# Reading an antibody interface on a Cro/Cl family regulator

The surface this antibody covers is a patch of helices and connecting loops on a Cro/Cl family transcriptional regulator from Halieaceae. It mixes small, aromatic, polar and charged residues, and both chains of the antibody's variable fragment (Fv) reach it. All structures and binding effects described here are computed estimates, and only experiments could confirm them.

Target sequence: MSVDEVIRYFGNNASAAARALNTTPHNIYRWRREGQVPRGRQYELHLKTRGELQADGFDPDADYLAIGRTLAQ

Starting Fv: VH: QVKLVQSGAEVKKPGASVKVSCKASGYTFDRYAVAWVRQAPGQGLEWIGEILALLDQTNYAQKFQGRATMTADTSTSTVYMELSSLRSEDTAVYYCARALDIVLGDEVWGQGTTVTVSS VL: DIQMTQSPSSLSASVGDRVTITCQASQDISNNLNWYQQKPGKAPKLLIYYADRLLSGVPSRFSGSGSGTDYTFTISSLQPEDIATYYCQQDYSPPLTFGGGTKVEIK

This is the structural model for those sequences.
Amino acid sequence: MSVDEVIRYFGNNASAAARALNTTPHNIYRWRREGQVPRGRQYELHLKTRGELQADGFDPDADYLAIGRTLAQ
Amino acid sequence: QVKLVQSGAEVKKPGASVKVSCKASGYTFDRYAVAWVRQAPGQGLEWIGEILALLDQTNYAQKFQGRATMTADTSTSTVYMELSSLRSEDTAVYYCARALDIVLGDEVWGQGTTVTVSS
Amino acid sequence: DIQMTQSPSSLSASVGDRVTITCQASQDISNNLNWYQQKPGKAPKLLIYYADRLLSGVPSRFSGSGSGTDYTFTISSLQPEDIATYYCQQDYSPPLTFGGGTKVEIK
Repeated sequence: MSVDEVIRYFGNNASAAARALNTTPHNIYRWRREGQVPRGRQYELHLKTRGELQADGFDPDADYLAIGRTLAQ
Repeated sequence: QVKLVQSGAEVKKPGASVKVSCKASGYTFDRYAVAWVRQAPGQGLEWIGEILALLDQTNYAQKFQGRATMTADTSTSTVYMELSSLRSEDTAVYYCARALDIVLGDEVWGQGTTVTVSS
Repeated sequence: DIQMTQSPSSLSASVGDRVTITCQASQDISNNLNWYQQKPGKAPKLLIYYADRLLSGVPSRFSGSGSGTDYTFTISSLQPEDIATYYCQQDYSPPLTFGGGTKVEIK
């Protein structure tokens, strides 16, 4: 998933996207400049949106462990 | 046609609880936060909290933490806000509001629900 | 929590006057500031988001500016239908606090 996809998913609203991810709009814009949603946030969104937002290069064997760690935090 | 319709006015005694409903229609209910905002007579706007049903996520203002409970029923597209241990200072109009969508160009508000707390 | 200090609390101006309302946040909110109009007996209406972006259908006499902690709302030429109370709100982080409001009246 791209940062722009995340913003669009939450009503084209960076402030809303930031609240959904328990972060600030500053971090959303920083991720857009850097070209990547952090891997842990990608896994969190993949699970919570039931795959409507998908983590890049999702590997069920490796990535389910990472998803488990993200949700535990 | 996006619309939020709130439940009717309530009269309560101090120490009681109130539960206000906000029924949504015309949009994908669960991906938009719904906020609750109140306004006491002659006073300004006060943000109570918000709920994002998709993520089962709530945020409450510290003043309301422990007294306010927000829930959502996705099958009926309805958000609820319950406020317990009511005081006269809780007398206000309570609004629900769906978060802004920049492409749709709107933020949508319910009509308001008057809650009166009197002894 | 982010405190929003709005001034003035009220003002009275003539039709055609330029009206300016200010809002100061207790910390940098990176332009995550909204301006609302509320007419008596009605729900608030969002006019401006992200400090300076007008919603579709909002008259061009309304504008916003500022950055960091200091933000300004302007009505370039006050009209009779602009009689309302105006609120700033930050949406940088919860709780999404409002300013105290500014009641605008016609002389």

Binder residues are marked HC for the heavy chain or LC for the light chain, and unmarked residues belong to the target. Numbering runs sequentially along each chain, without an antibody numbering scheme. Each trial is compared with the parent sequence, meaning the best design up to that point.

## Trial 1: HC 101 and LC 92

HC Asp101, in CDR-H3, rests against target Gly11 and hydrogen bonds to Asn12. LC Tyr92, in CDR-L3, lies on Thr24 and Pro25. What follows from changing HC aspartate 101 to threonine and LC tyrosine 92 to serine?

Result: The pair is predicted to be severely damaging. The variant has no reliable placement on the target, so its contacts cannot be read. Losing a carboxylate or an aromatic surface could each matter, and this trial cannot separate them.

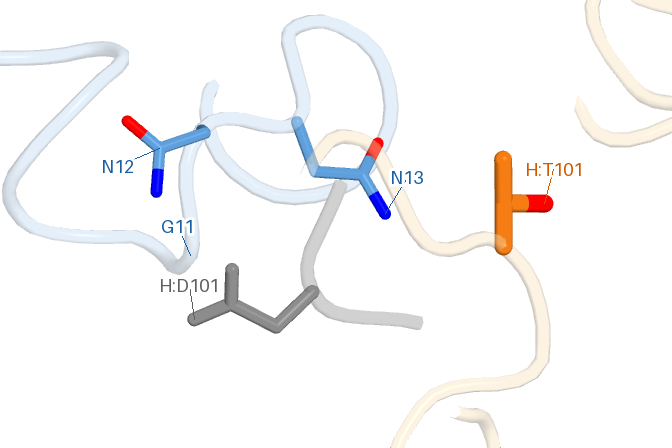
HC aspartate 101 to threonine is overlaid on the parent's pose near Gly11, Asn12 and Asn13, with the old side chain gray, the new one orange and target residues blue. Throughout, dashed lines are the polar contacts of just the one model drawn; some don't hold up in repeat predictions, and the text doesn't count them.

## Trial 2: HC 57

HC Gln57, in CDR-H2, hydrogen bonds to the backbone of target Arg19 and touches Ala20. How does HC glutamine 57 to tryptophan fare?

Result: It underperforms in silico, and its binding geometry is uncertain. A rigid indole may be unable to reproduce the backbone hydrogen bond that the slender, flexible amide makes.

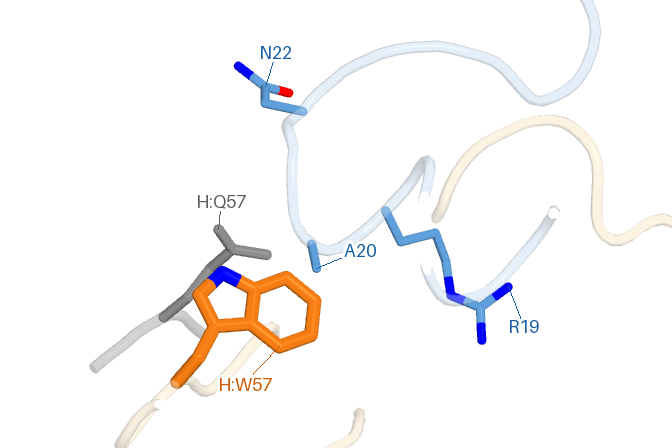
HC glutamine 57 to tryptophan is shown with target Arg19, Ala20 and Asn22.

## Trial 3: HC 31

In CDR-H1, HC Arg31 lies against target Tyr9 and forms a salt bridge with Glu52. What is the effect of HC arginine 31 to phenylalanine?

Result: The substitution is predicted to be highly damaging, and no dependable pose emerges. Phenylalanine could in principle pack against a tyrosine, but it offers Glu52 no positive charge, which probably contributes to the loss.

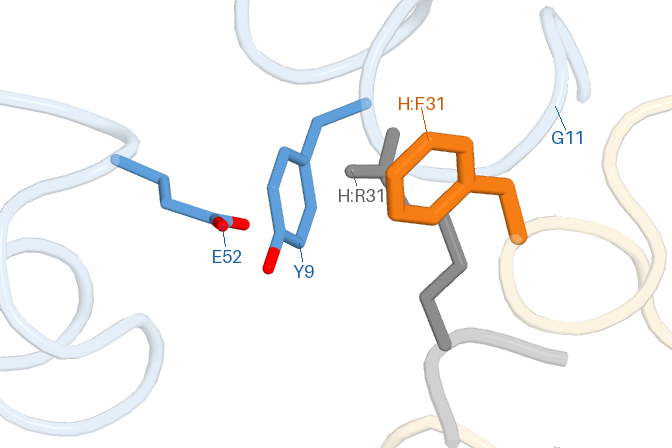
HC arginine 31 to phenylalanine is shown with target Tyr9, Gly11 and Glu52.

## Trial 4: LC 92

The ring of LC Tyr92 covers target Thr24 and Pro25. What happens with LC tyrosine 92 to proline?

Result: This variant underperforms in silico and cannot be positioned with confidence. Aromatic rings often stack well on proline, and the substitution may forfeit such packing on Pro25, as serine would. It may also constrain the backbone of CDR-L3.

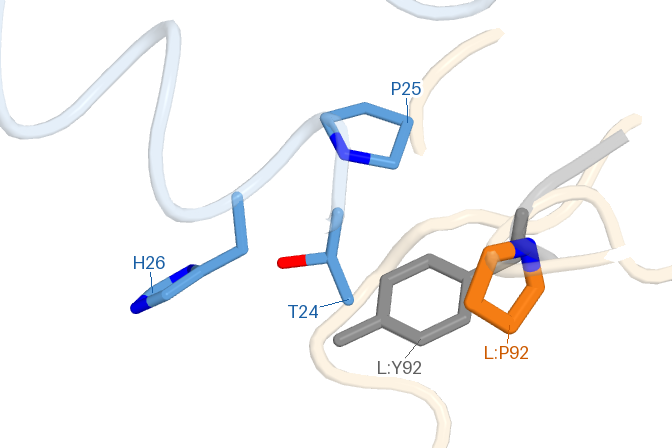
LC tyrosine 92 to proline is shown with target Thr24, Pro25 and His26.

## Trial 5: HC 101

HC Asp101 meets the target loop at Gly11 and Asn12, hydrogen bonding to the latter. How does the design respond to HC aspartate 101 to glycine?

Result: The change is predicted to be severely damaging, leaving no trustworthy model of the complex. Glycine, like threonine, lacks the carboxylate, so the bond to Asn12 may be an important anchor. Added loop flexibility could also play a part.

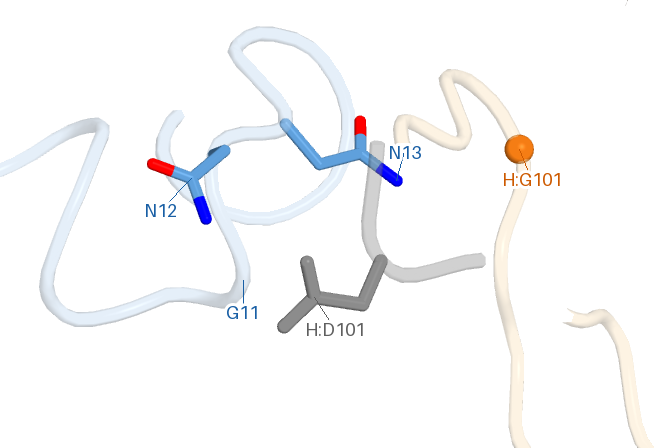
HC aspartate 101 to glycine is overlaid on the parent's pose near target Gly11, Asn12 and Asn13.

## Trial 6: HC 55 and HC 102

HC Leu55, in CDR-H2, touches target Ala20 and Lys48. HC Ile102, in CDR-H3, rests on Asn12 and shares a backbone hydrogen bond with Gly11. What comes of HC leucine 55 to phenylalanine together with HC isoleucine 102 to valine?

Result: The combination outperforms by a wide margin in silico and becomes the parent sequence. HC Phe55 keeps the leucine's contacts and also reaches Phe10 and Thr49, while HC Val102 makes the same contacts as isoleucine. Broader packing by the ring or an easier fit for the smaller valine could help, but neither substitution can take the credit from this trial.

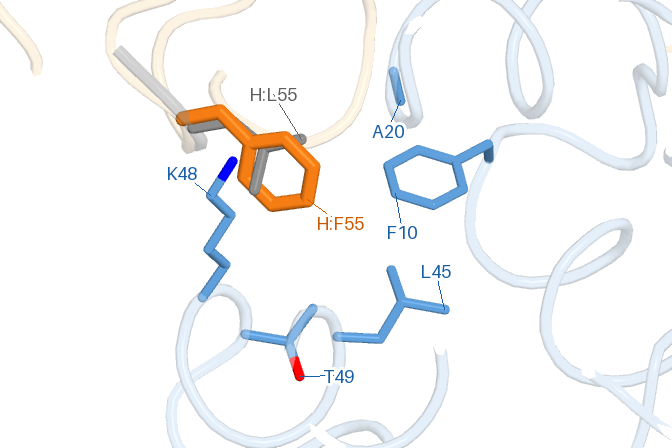
HC leucine 55 to phenylalanine is shown with target Phe10, Ala20, Leu45, Lys48 and Thr49.

## Trial 7: HC 102

HC Val102 sits against target Asn12, with its backbone bonded to that of Gly11. What does HC valine 102 to phenylalanine do?

Result: It underperforms in silico. The ring adds contact with Asn13 and the existing interactions survive, so the contacts alone do not explain the decline. This polar loop may simply suit a compact side chain.

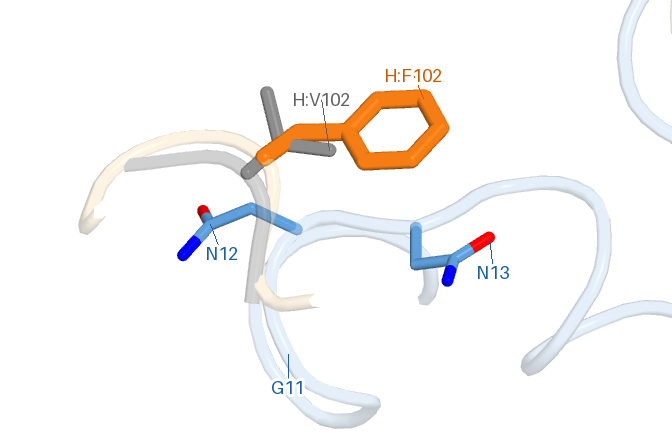
HC valine 102 to phenylalanine is shown with target Gly11, Asn12 and Asn13.

## Trial 8: HC 54

In the parent sequence, HC Leu54 of CDR-H2 leans on target Tyr9. How does HC leucine 54 to valine compare?

Result: The substitution is predicted to be advantageous and is carried forward. Valine still touches Tyr9. Nearby, HC Leu52 regains a contact with Phe10 seen in the starting design, while HC Val102 loses its backbone bond to Gly11. The shorter side chain may let CDR-H2 settle more closely, although the evidence is mixed.

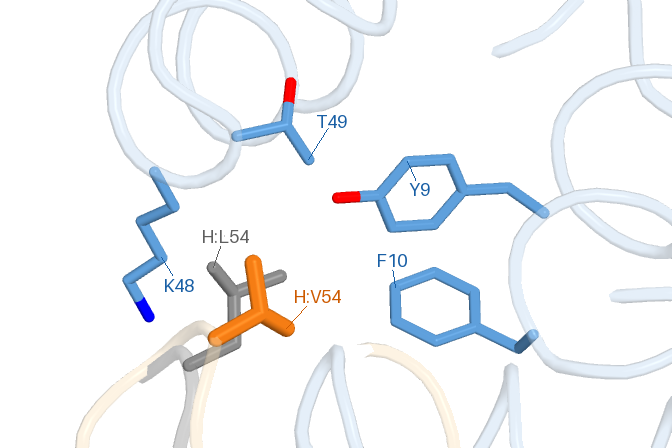
HC leucine 54 to valine is shown with target Tyr9, Phe10, Lys48 and Thr49.

## Trial 9: HC 52 and LC 50

HC Leu52 packs against target Phe10 and Ala20, and LC Tyr50, in CDR-L2, now meets Tyr29. What is the outcome of HC leucine 52 to valine with LC tyrosine 50 to leucine?

Result: Together they underperform in silico. HC Val52 only grazes Phe10, and LC Leu50 scarcely reaches Tyr29. HC Phe55 trades Thr49 for Leu21, and HC Gln57 loses its bond to Arg19, though HC Val102 recovers its bond to Gly11. Both replacements seem too small to preserve the packing, but their separate costs are unknown.

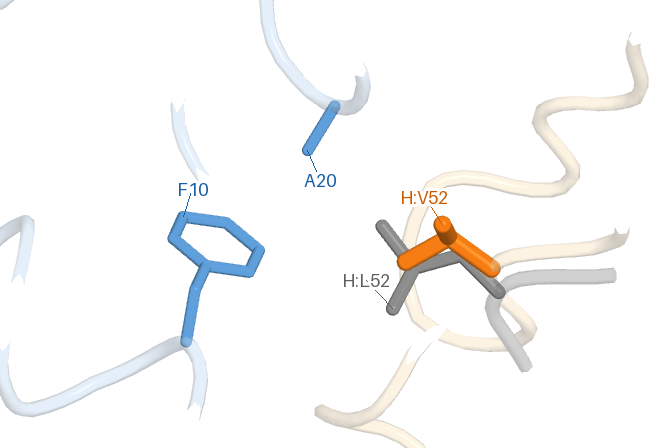
HC leucine 52 to valine is shown with target Phe10 and Ala20.

## Trial 10: HC 101 and LC 91

HC Asp101 touches target Gly11 and Asn12 and hydrogen bonds to Asn12. LC Asp91, in CDR-L3, presses on Ser15 and bonds to it through its own backbone. What follows from HC aspartate 101 to arginine plus LC aspartate 91 to asparagine?

Result: The pair is predicted to be highly damaging, with no credible pose. Arginine puts a long positive group in place of a short negative one, which could be enough to disturb the loop contact. The light-chain substitution may contribute too.

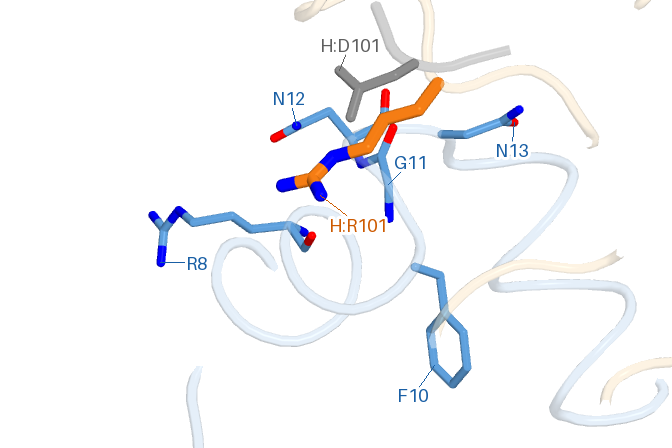
HC aspartate 101 to arginine is overlaid on the parent's pose near target Arg8, Phe10, Gly11, Asn12 and Asn13.

## Trial 11: HC 31 and LC 91

HC Arg31 engages target Tyr9 and Glu52, while LC Asp91 has packing and a backbone hydrogen bond at Ser15. How do HC arginine 31 to lysine and LC aspartate 91 to asparagine fare together?

Result: The variant underperforms heavily in silico. HC Lys31 retains both the Tyr9 contact and the salt bridge, and LC Asn91 keeps the backbone bond but no longer packs on Ser15. Elsewhere, HC Leu52 loses Phe10 and HC Val102 regains its bond to Gly11. These modest shifts do not readily explain so large a drop, and either substitution could be responsible.

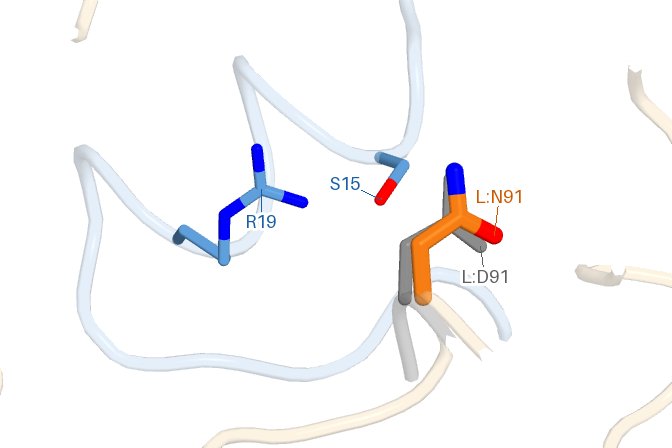
LC aspartate 91 to asparagine is shown with target Ser15 and Arg19.

## Trial 12: HC 55

HC Phe55 contacts target Phe10, Ala20, Lys48 and Thr49. What happens on changing HC phenylalanine 55 to leucine, the starting residue?

Result: The reversal is predicted to be tolerated, performing about the same, and the parent sequence keeps phenylalanine. Leucine holds all these contacts except Thr49, so an aromatic ring appears dispensable. This hints that HC Val102 mattered in trial 6, although HC 54 has changed since then and the comparison is imperfect.

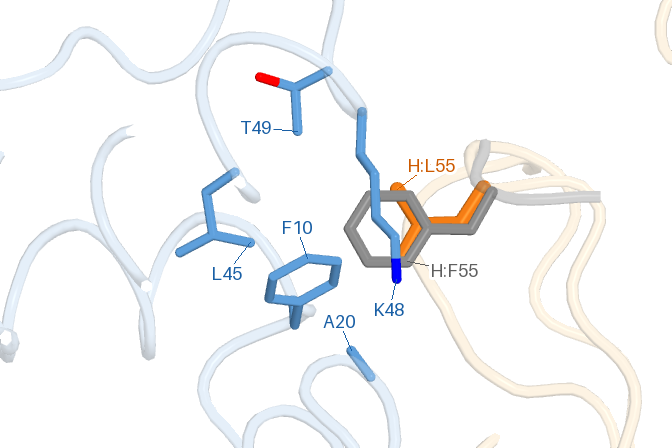
HC phenylalanine 55 to leucine is shown with target Phe10, Ala20, Leu45, Lys48 and Thr49.

## Trial 13: HC 101

HC Asp101 still lies against target Gly11 and Asn12, with its hydrogen bond to Asn12. What is the effect of HC aspartate 101 to lysine?

Result: Lysine is predicted to be severely damaging, and the binder's position becomes unreliable. Charge reversal cannot be the whole explanation, since neutral glycine also fares badly. The likelier common cause is loss of the short carboxylate that accepts a hydrogen bond from Asn12.

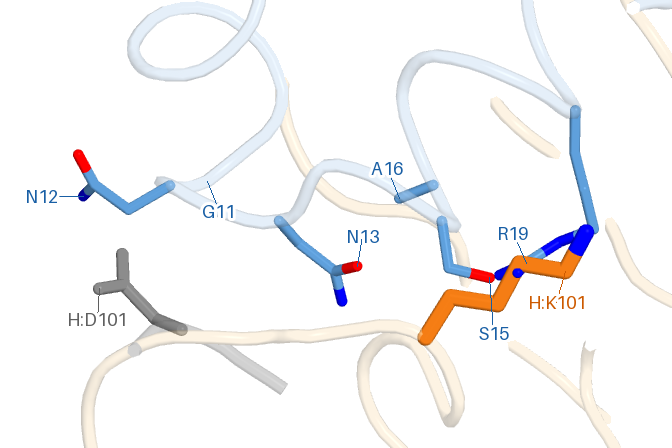
HC aspartate 101 to lysine is overlaid on the parent's pose near target Gly11, Asn12, Asn13, Ser15, Ala16 and Arg19.

## Trial 14: HC 33

HC Ala33, in CDR-H1, makes no consistent contact with the target. What does HC alanine 33 to phenylalanine bring?

Result: It outperforms in silico and joins the parent sequence. The ring packs against Ala16, Arg19 and Ala20 on a target helix. Small alanines leave an accessible nonpolar surface, and phenylalanine probably fills space that the binder's methyl group could not span.

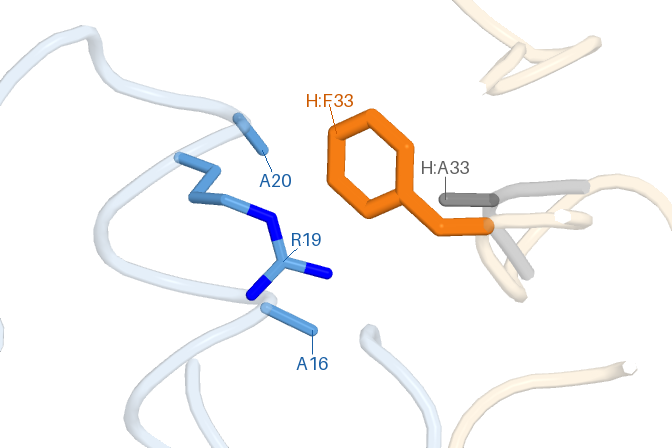
HC alanine 33 to phenylalanine is shown with target Ala16, Arg19 and Ala20.

## Trial 15: HC 31 and HC 101

HC Arg31 packs on target Tyr9 and pairs with Glu52, while HC Asp101 touches Gly11 and bonds to Asn12. What comes of HC arginine 31 to valine alongside HC aspartate 101 to arginine?

Result: This variant underperforms drastically in silico and yields no convincing pose. It removes the side chains behind both the Glu52 salt bridge and the Asn12 hydrogen bond. Each position is sensitive to single substitutions, so both may contribute.

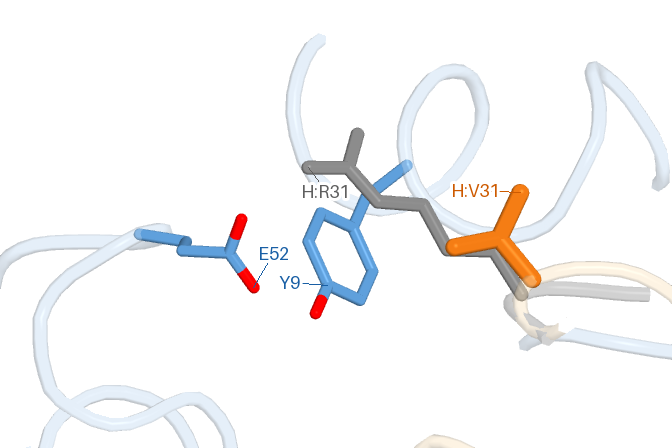
HC arginine 31 to valine is overlaid on the parent's pose near target Tyr9 and Glu52.

## Trial 16: HC 50 and HC 55

HC Glu50, in CDR-H2, lies against target Arg19 and forms a salt bridge with it. HC Phe55 sits among Phe10, Ala20, Lys48 and Thr49. How does the design respond to HC glutamate 50 to glycine with HC phenylalanine 55 to tyrosine?

Result: The combination is predicted to be highly damaging. The binder shifts, and HC Gly50 makes no lasting contact. HC Tyr55 exchanges Thr49 for Leu45 and hydrogen bonds to Glu44, while HC Phe33 loses Ala16 and Ala20 and LC Leu96 loses Arg19. The missing salt bridge is a plausible cause, but the new hydroxyl might also pull the binder out of place.

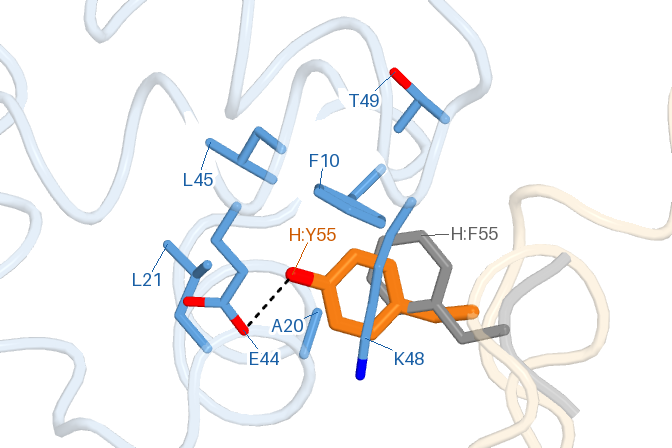
HC phenylalanine 55 to tyrosine is shown with target Phe10, Ala20, Leu21, Glu44, Leu45, Lys48 and Thr49.

## Trial 17: LC 50

LC Tyr50 rests against target Tyr29. How does LC tyrosine 50 to phenylalanine compare?

Result: The substitution is predicted to be tolerated, with essentially no change, and tyrosine stays. Phenylalanine preserves the Tyr29 contact, suggesting that the ring supplies the packing and the hydroxyl adds little.

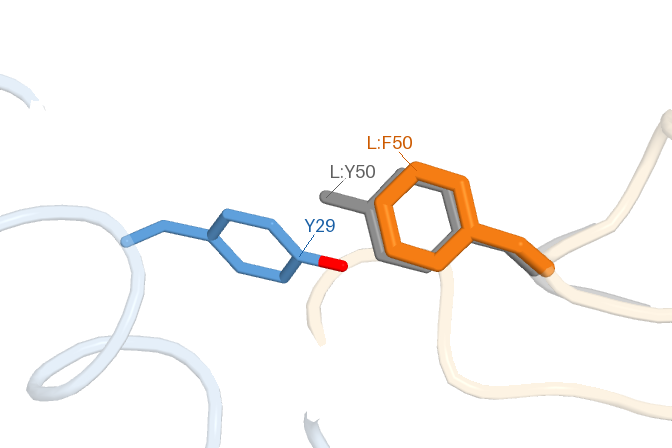
LC tyrosine 50 to phenylalanine is shown with target Tyr29.

## The resulting design

The best design is the one from trial 14, which far outperforms the starting Fv in silico and has a confidently modelled interface. It carries HC alanine 33 to phenylalanine, HC leucine 54 to valine, HC leucine 55 to phenylalanine and HC isoleucine 102 to valine.

Final Fv: VH: QVKLVQSGAEVKKPGASVKVSCKASGYTFDRYFVAWVRQAPGQGLEWIGEILAVFDQTNYAQKFQGRATMTADTSTSTVYMELSSLRSEDTAVYYCARALDVVLGDEVWGQGTTVTVSS VL: DIQMTQSPSSLSASVGDRVTITCQASQDISNNLNWYQQKPGKAPKLLIYYADRLLSGVPSRFSGSGSGTDYTFTISSLQPEDIATYYCQQDYSPPLTFGGGTKVEIK

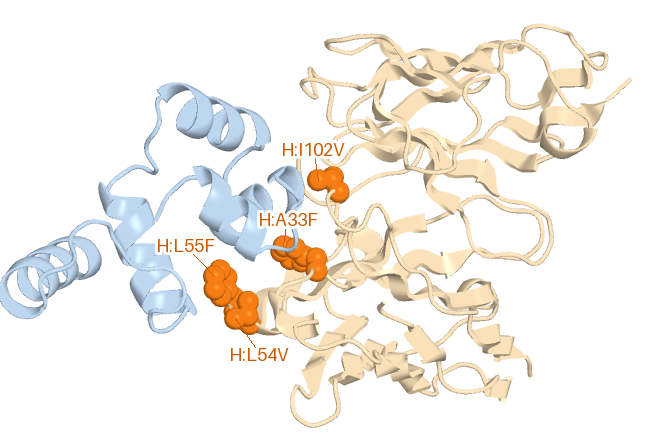
The whole final complex is shown with the target pale blue, the binder pale orange and the side chains that differ from the start as orange spheres.

## What this target wants from a binder

The predictions favor keeping the polar anchors. The clearest is HC Asp101 at target Asn12, supported by backbone hydrogen bonds from HC Leu100 to Asn13 and, in the final model, HC Val102 to Asn12. They also favor HC Arg31 at Tyr9 and Glu52, and HC Gln57 at the Arg19 backbone. HC Glu50 opposite Arg19 and LC Asp91 at Ser15 look worth retaining, though they are only changed in pairs.

Around these anchors, the models favor nonpolar side chains sized to their sites. Phenylalanine suits HC 33 over Ala16, Arg19 and Ala20, and either phenylalanine or leucine suits HC 55. Compact valines do well at HC 54 and HC 102, while leucine at HC 52 keeps Phe10 and Ala20 within reach. On the light chain, tyrosine at LC 92 covers Thr24 and Pro25, and tyrosine or phenylalanine at LC 50 meets Tyr29.

The predictions argue against replacing HC Asp101, removing the charge at HC 31, putting bulky aromatics at HC 57 or HC 102, and placing proline at LC 92. An added contact does not by itself predict a better design.